The target is the BRCT domain of replication factor C subunit 1 from Drosophila melanogaster.

Target sequence: GSPDCLSGLTFVVTGVLESMEREEAESVIKEYGGKVMTVVGKKLKYLVVGEEAGPKKLAVAEELNIPILSEDGLFDLIREKSGIAKQVKEE

Starting antibody Fv, with VH and VL each numbered sequentially: VH: QVQLVQSGAEVKKPGASVKVSCKASGYTSTDYEMEWVRQAPRQGLEWMGEIRFDIGATRLNQKFKDRVTMTRDTSTSTVYMELSSLRSEDTAVYYCARNELFSSDIYWGQGTLVTVSS VL: DIVMTQTPLSLSVTPGQPASISCRSSQSLDEPELALHLYWYLHKPGQPPQLLIYEASNRASGVPDRFSGSGSGTDFTLKISRVEAEDVGVYYCMQEGVYQDTFGGGTKVEIK

Predicted starting complex, target first:
Amino acid sequence: GSPDCLSGLTFVVTGVLESMEREEAESVIKEYGGKVMTVVGKKLKYLVVGEEAGPKKLAVAEELNIPILSEDGLFDLIREKSGIAKQVKEE
Amino acid sequence: QVQLVQSGAEVKKPGASVKVSCKASGYTSTDYEMEWVRQAPRQGLEWMGEIRFDIGATRLNQKFKDRVTMTRDTSTSTVYMELSSLRSEDTAVYYCARNELFSSDIYWGQGTLVTVSS
Amino acid sequence: DIVMTQTPLSLSVTPGQPASISCRSSQSLDEPELALHLYWYLHKPGQPPQLLIYEASNRASGVPDRFSGSGSGTDFTLKISRVEAEDVGVYYCMQEGVYQDTFGGGTKVEIK
């Protein structure tokens, strides 16, 4: 992906992700120019959710209409912001 | 820079509705919330609610939630606030405020006077 | 809802003298699970509100350094080190919350 393709975007990562640790996902976000937050609030652009995500964070995100991304969703976002077309998966 | 222009003053009868528009111009993104704040004569500021411009989702002050609707038109960069079942207590200046999601910047419209009288 | 209580309700100040305005929230804004923020606004007659301080202590762009904000938890203060004629108006604190945003009742500042 393009460096800084997540510039200006804010993220909270919660729960257990499928292929990486939370800290690794946070590092990926930072590497692409995104900002990692610790608290879900009005200024949050995305909540990245793995298994057993914190129930308070989910409830606040639902109340504030914060978009939720899966781990795959995060990487899809990176590809989209980098101008790389989404790859269509073979079945 | 961002400028917000609101629709003009309105005079309404009790029981009617009013729809105030707030149009953004200048170099802008869609990453903002539009907030609505009103001030009745001799009273303080009162938050009415907000709309997240990129997705259209709203959060409304419970005091108004049955009477207020907020919408936006992404093609014209315009946000609307509609207040129904007007009462004399709704006489106020209504302000839109563009609250940027990724900075501390906030931009205010000029205000729209809505007068509700028999 | 978080209730914001301002004191005093009004303040009459000799030009050049300091002024201090207090804002108290009904619950702590230091909640670990919520991003709750405190703002200060000045509302002059005939103008839209003007942001002075965001996130309790940060001056907004273009705001003179005679304005300062401080506080945490439930207690917040706006200070004007030397009040000038252009500072006349009604000052509001506002909490930006998860569920509802709320303004304080306002503090009118006048020159005596």

All structures and binding outcomes here are computed predictions, with no experiment behind them.

In the first trial, VH L101D is predicted to render the binder less potent at binding the target. Leu101, in CDR-H3, only grazes target Lys42 and Lys43. An acid might seem a natural partner for lysines, but the aspartate variant cannot be placed reliably on the target. Lysine has a long hydrocarbon stem beneath its charge, and this spot may suit a nonpolar neighbor.

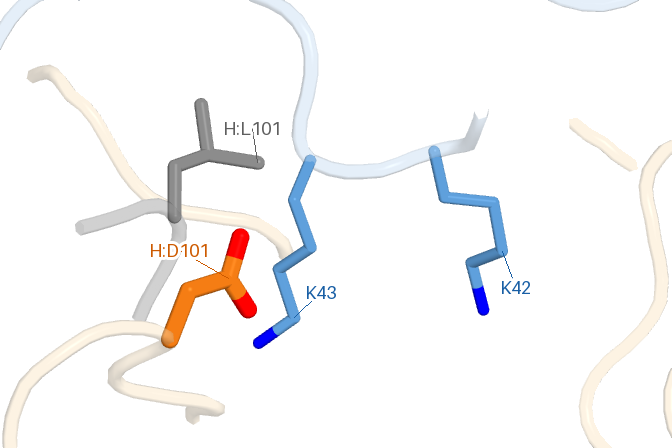
VH L101D is overlaid on the earlier pose beside target Lys42 and Lys43, with the old side chain gray, the new one orange and target residues blue. These views use one predicted model apiece and draw its polar contacts as dashes; a bond that most other predictions lack is treated as absent in the text.

Given VH D54E, binding is expected to be essentially unaltered. Asp54 in CDR-H2 forms a salt bridge with target Lys45, whereas the longer glutamate makes only marginal contact. Meanwhile, VH Arg52 gains a hydrogen bond to the backbone of target Asn65, which may offset the loss. The starting design remains the current lead.

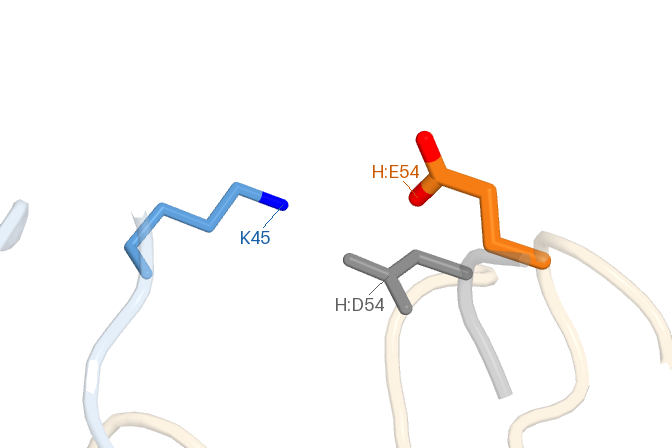
VH D54E is shown with target Lys45.

In the modelled complex, the VL Y99N variant binds less favorably than the current lead. Tyr99 in CDR-L3 rests against Glu63 on a target helix, and with asparagine there is no trustworthy binding arrangement. The small amide probably cannot replace the broad surface of the ring.

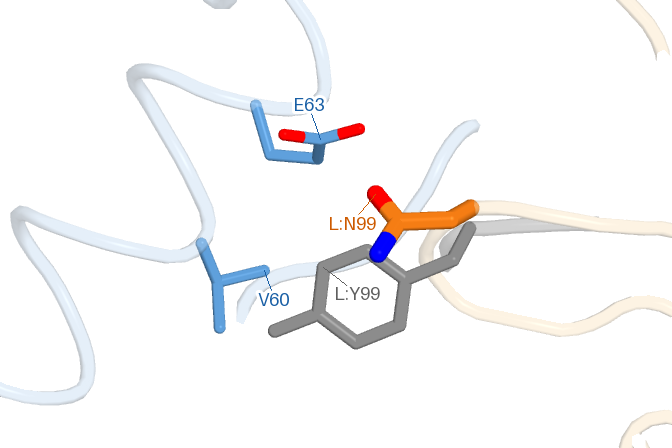
VL Y99N is overlaid on the earlier pose near target Val60 and Glu63.

Under VL G97N, predicted affinity moves downward. Gly97 in CDR-L3 has only glancing contact with target Lys42, and the variant's placement is uncertain, so contacts explain little. Glycine fits tight spaces and unusual backbone angles, and the loop may need that to position its neighbors, VL Glu96 and Val98.

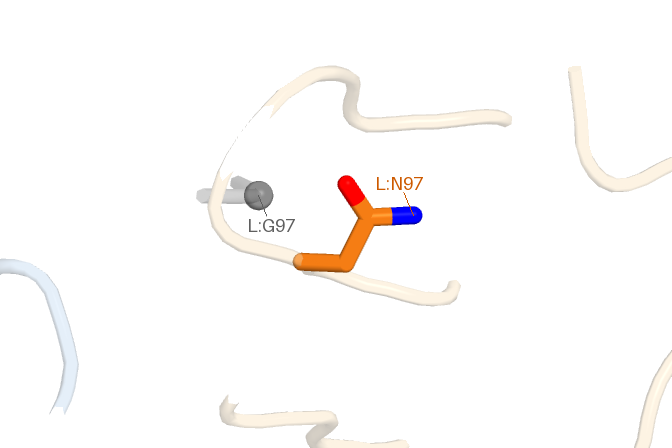
VL G97N is shown with no target residue close enough to be drawn.

VH N99P renders the binder less potent in the prediction. Asn99 in CDR-H3 hydrogen-bonds to target Lys43, while the proline variant has no well-defined fit. Proline removes that side-chain bond, but it also restricts the backbone and lacks an amide hydrogen. This trial alone cannot separate those effects.

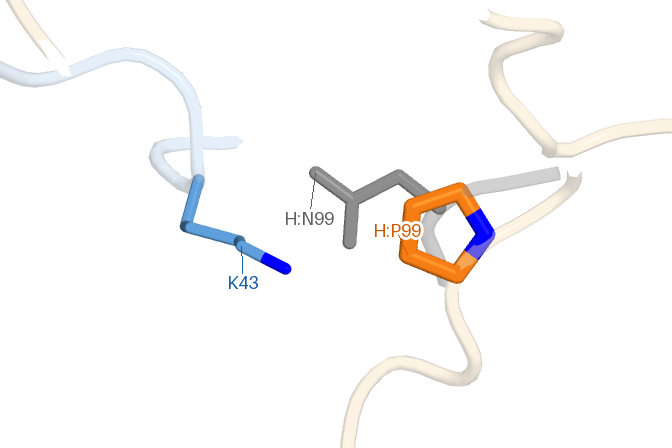
VH N99P is overlaid on the earlier pose beside target Lys43.

Given VL L34V, the expectation is improved binding. Leu34 in CDR-L1 lies against target Val60, and valine keeps that contact while also reaching target Lys56. On either side, VL Glu33 and Ala35 gain backbone-to-backbone hydrogen bonds with target Val40. Valine is shorter and favors an extended backbone, so it plausibly lets the loop settle alongside the target's main chain. This variant becomes the current lead.

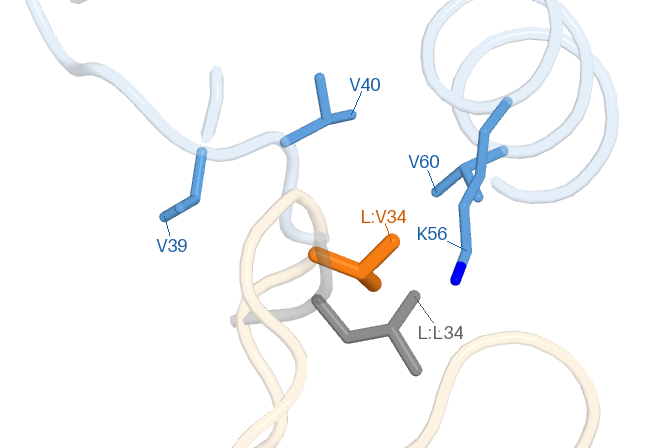
VL L34V is shown with target Val39, Val40, Lys56 and Val60.

Modelled with the target, the VH L101E variant binds far less favorably than the current lead. Leucine's light contact with target Lys42 and Lys43 again gives way to an unreliable complex. Both acids fare poorly here, which points to charge or lost hydrophobic surface more than to reach. The binder already surrounds target Lys42 with carboxylates, and another may be unwelcome.

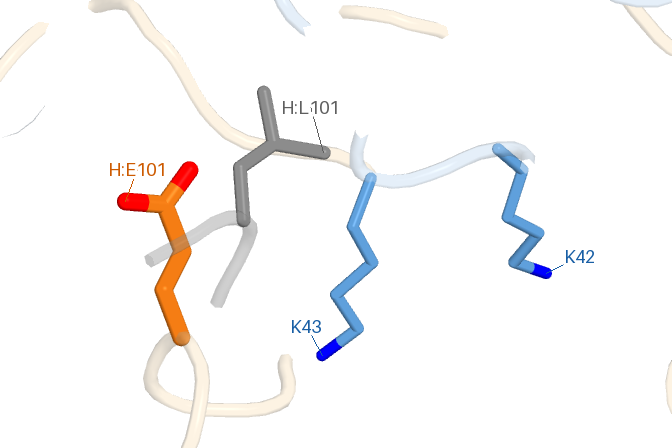
VH L101E is overlaid on the earlier pose beside target Lys42 and Lys43.

Under VL V98L, computed affinity drops sharply. Val98 in CDR-L3 nestles against target Val60, Glu63 and Leu64, along one face of a helix, and the leucine variant finds no dependable placement. Both side chains are hydrophobic, so shape is the likely problem: leucine extends farther and may not fit this close-set patch.

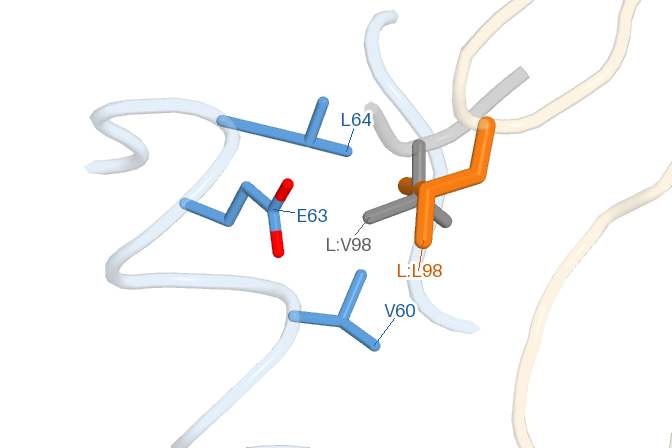
VL V98L is shown with target Val60, Glu63 and Leu64.

VL E31D is predicted to make the binder more potent. In the current lead, Glu31 of CDR-L1 forms a salt bridge with target Lys56, and aspartate forms the same bridge, so the contacts do not explain the gain. One possibility is that the shorter side chain gives up less freedom when it pairs with the lysine. The mutation joins VL L34V in the current lead.

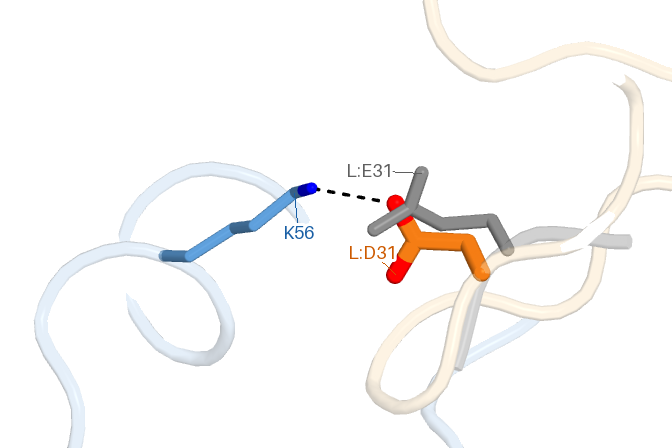
VL E31D is shown with target Lys56.

Given VL D31A, expected binding is greatly diminished. Alanine removes the carboxylate that pairs with target Lys56, and the binder's position becomes uncertain. Read with the previous trial, this suggests that the charge is important here and that side-chain length refines its contribution.

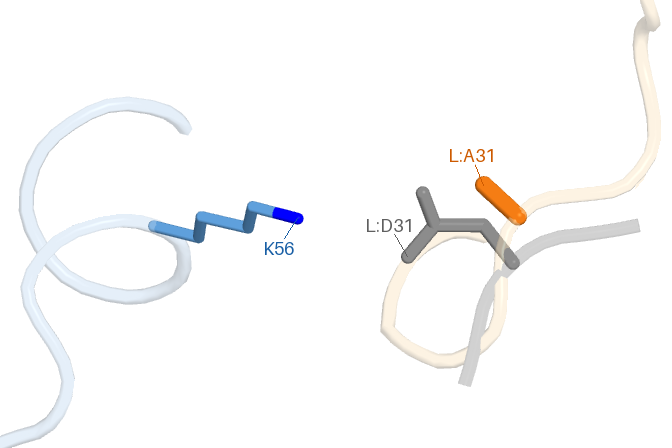
VL D31A is shown with target Lys56.

In the computed complex, the VH R59W variant binds less favorably than the current lead. Arg59 in CDR-H2 leans on target Leu64 but holds a positive charge near target Lys42. Tryptophan removes that apparent repulsion and keeps the leucine contact, while VH Glu50 gains close contact with target Lys42, and VH Phe102 with target Thr10. However, VH Glu33, VH Glu35 and VL Glu96 all lose their salt bridges to Lys42. The bulky ring seems to disturb the pocket around that lysine, at a cost that outweighs the gains.

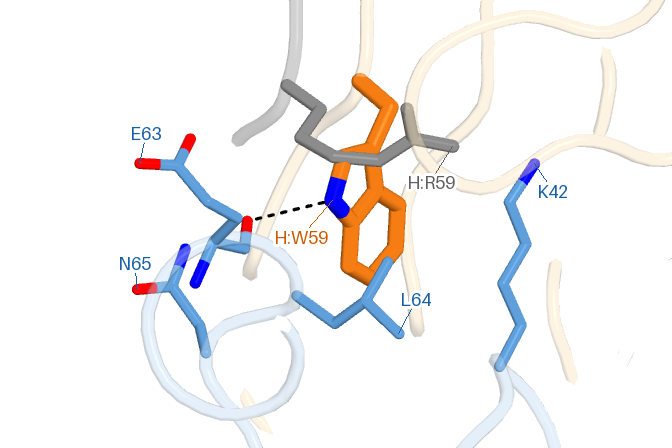
VH R59W is shown with target Lys42, Glu63, Leu64 and Asn65.

Under VH S104G, predicted affinity stays about where it was. Serine and glycine alike only brush target Lys43 from this CDR-H3 position, suggesting that the hydroxyl contributes little. The backbone hydrogen bond from VH Glu100 to that lysine disappears without evident penalty. The current lead keeps its serine.

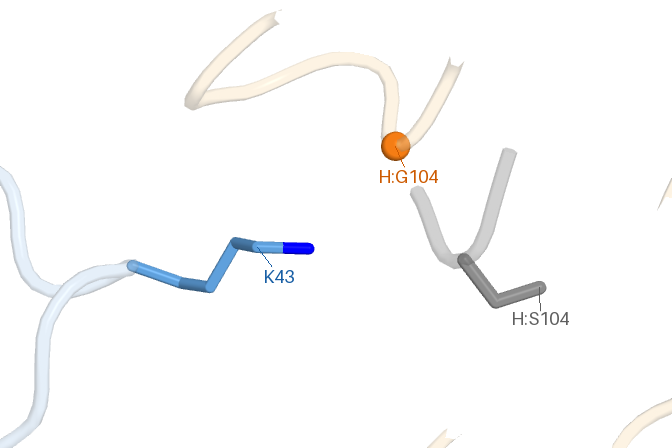
VH S104G is shown with target Lys43.

VH N99Q leaves the binder neither more nor less potent in the prediction. Asparagine's hydrogen bond to target Lys43 is replaced by faint contact with target Lys42 and Lys43. That bond therefore looks dispensable, and the earlier loss with proline more likely reflects a constrained CDR-H3 backbone. Asparagine is retained.

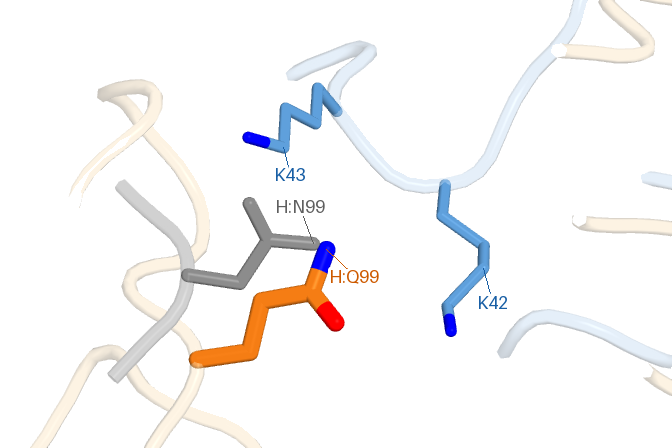
VH N99Q is shown with target Lys42 and Lys43.

Given VL E33F, binding is expected to weaken. Glu33 in CDR-L1 lies along target Lys56 and Lys57 while its backbone bonds to that of target Val40. Phenylalanine preserves the backbone bond and the Lys56 contact but loses Lys57. A flexible acid probably suits this positive patch better than a neutral ring does, even without a salt bridge.

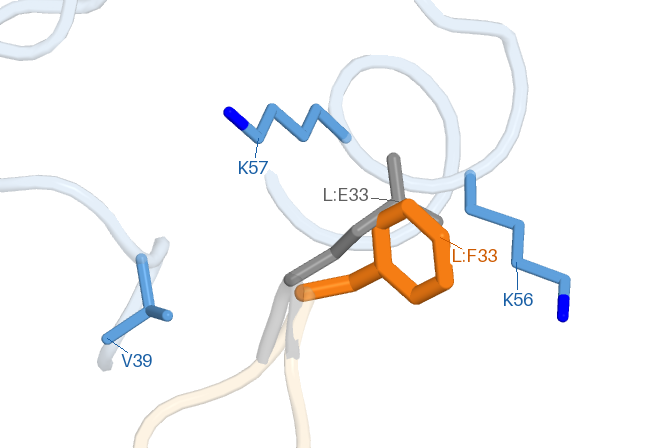
VL E33F is shown with target Val39, Lys56 and Lys57.

In the modelled complex, the VH E33L variant binds far more favorably than the current lead. This Glu33, in CDR-H1, forms a salt bridge with target Lys42. Leucine instead presses against the lysine, whose charge is still met by VH Glu35, VH Glu50 and VL Asp101. VH Arg52 gains hydrogen bonds to the backbone of target Lys42 and Leu44, and the backbone of VH Thr58 gains one to target Asn65, although VL Val98 loses contact with target Leu64. A reasonable inference is that the pocket has more acid than it needs, and that a nonpolar wall lets CDR-H2 seat more closely. The mutation is kept.

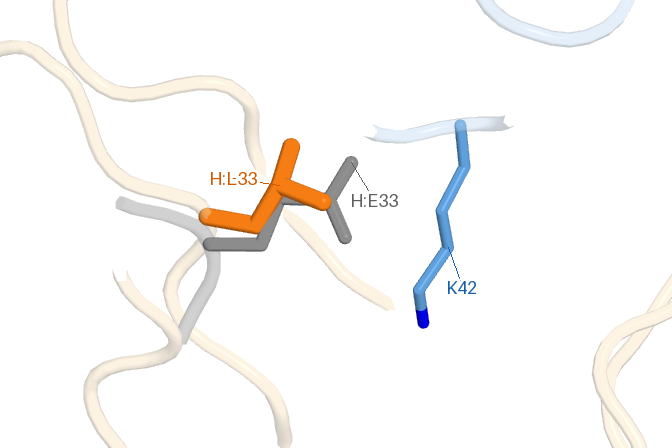
VH E33L is shown with target Lys42.

The best design overall combines VH E33L with VL E31D/L34V and is predicted to bind far better than the starting design.

Final sequences: VH: QVQLVQSGAEVKKPGASVKVSCKASGYTSTDYLMEWVRQAPRQGLEWMGEIRFDIGATRLNQKFKDRVTMTRDTSTSTVYMELSSLRSEDTAVYYCARNELFSSDIYWGQGTLVTVSS VL: DIVMTQTPLSLSVTPGQPASISCRSSQSLDDPEVALHLYWYLHKPGQPPQLLIYEASNRASGVPDRFSGSGSGTDFTLKISRVEAEDVGVYYCMQEGVYQDTFGGGTKVEIK

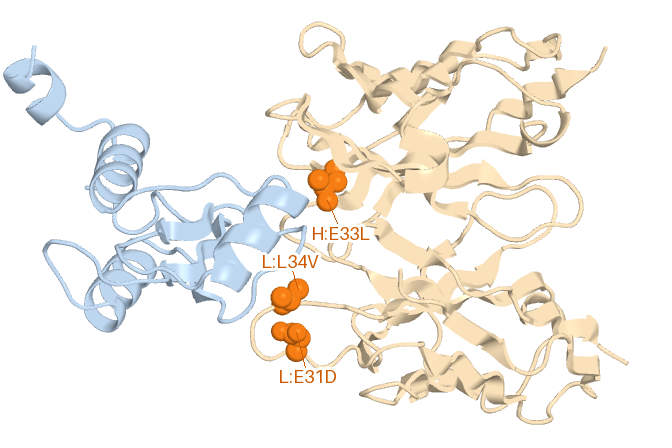
The whole final complex is shown with the target pale blue, the binder pale orange and the side chains of VH E33L and VL E31D/L34V as orange spheres.

The predictions favor a binder that meets this target's lysines with both charge and nonpolar surface. Target Lys42 is best served by acids at VH 35, VH 50 and VL 101, with leucine alongside at VH 33. Target Lys45 pairs with acids at VH 31 and VH 54 and contacts VH Phe102, while target Lys43 takes hydrogen bonds from CDR-H3 and lies against VH Leu101. Around target Lys56 and Lys57, the preference is for aspartate at VL 31 and glutamate at VL 33.

Along the target helix bearing Val60 and Glu63, the predictions favor compact valines at VL 34 and VL 98 and tyrosine at VL 99, with the CDR-L1 backbone paired to target Val40. They disfavor an acid at VH 101, loss of the acids at VL 31 or VL 33, and extra bulk such as leucine at VL 98 or tryptophan at VH 59. They also count against changes likely to strain a loop, such as proline at VH 99 or asparagine in place of VL Gly97.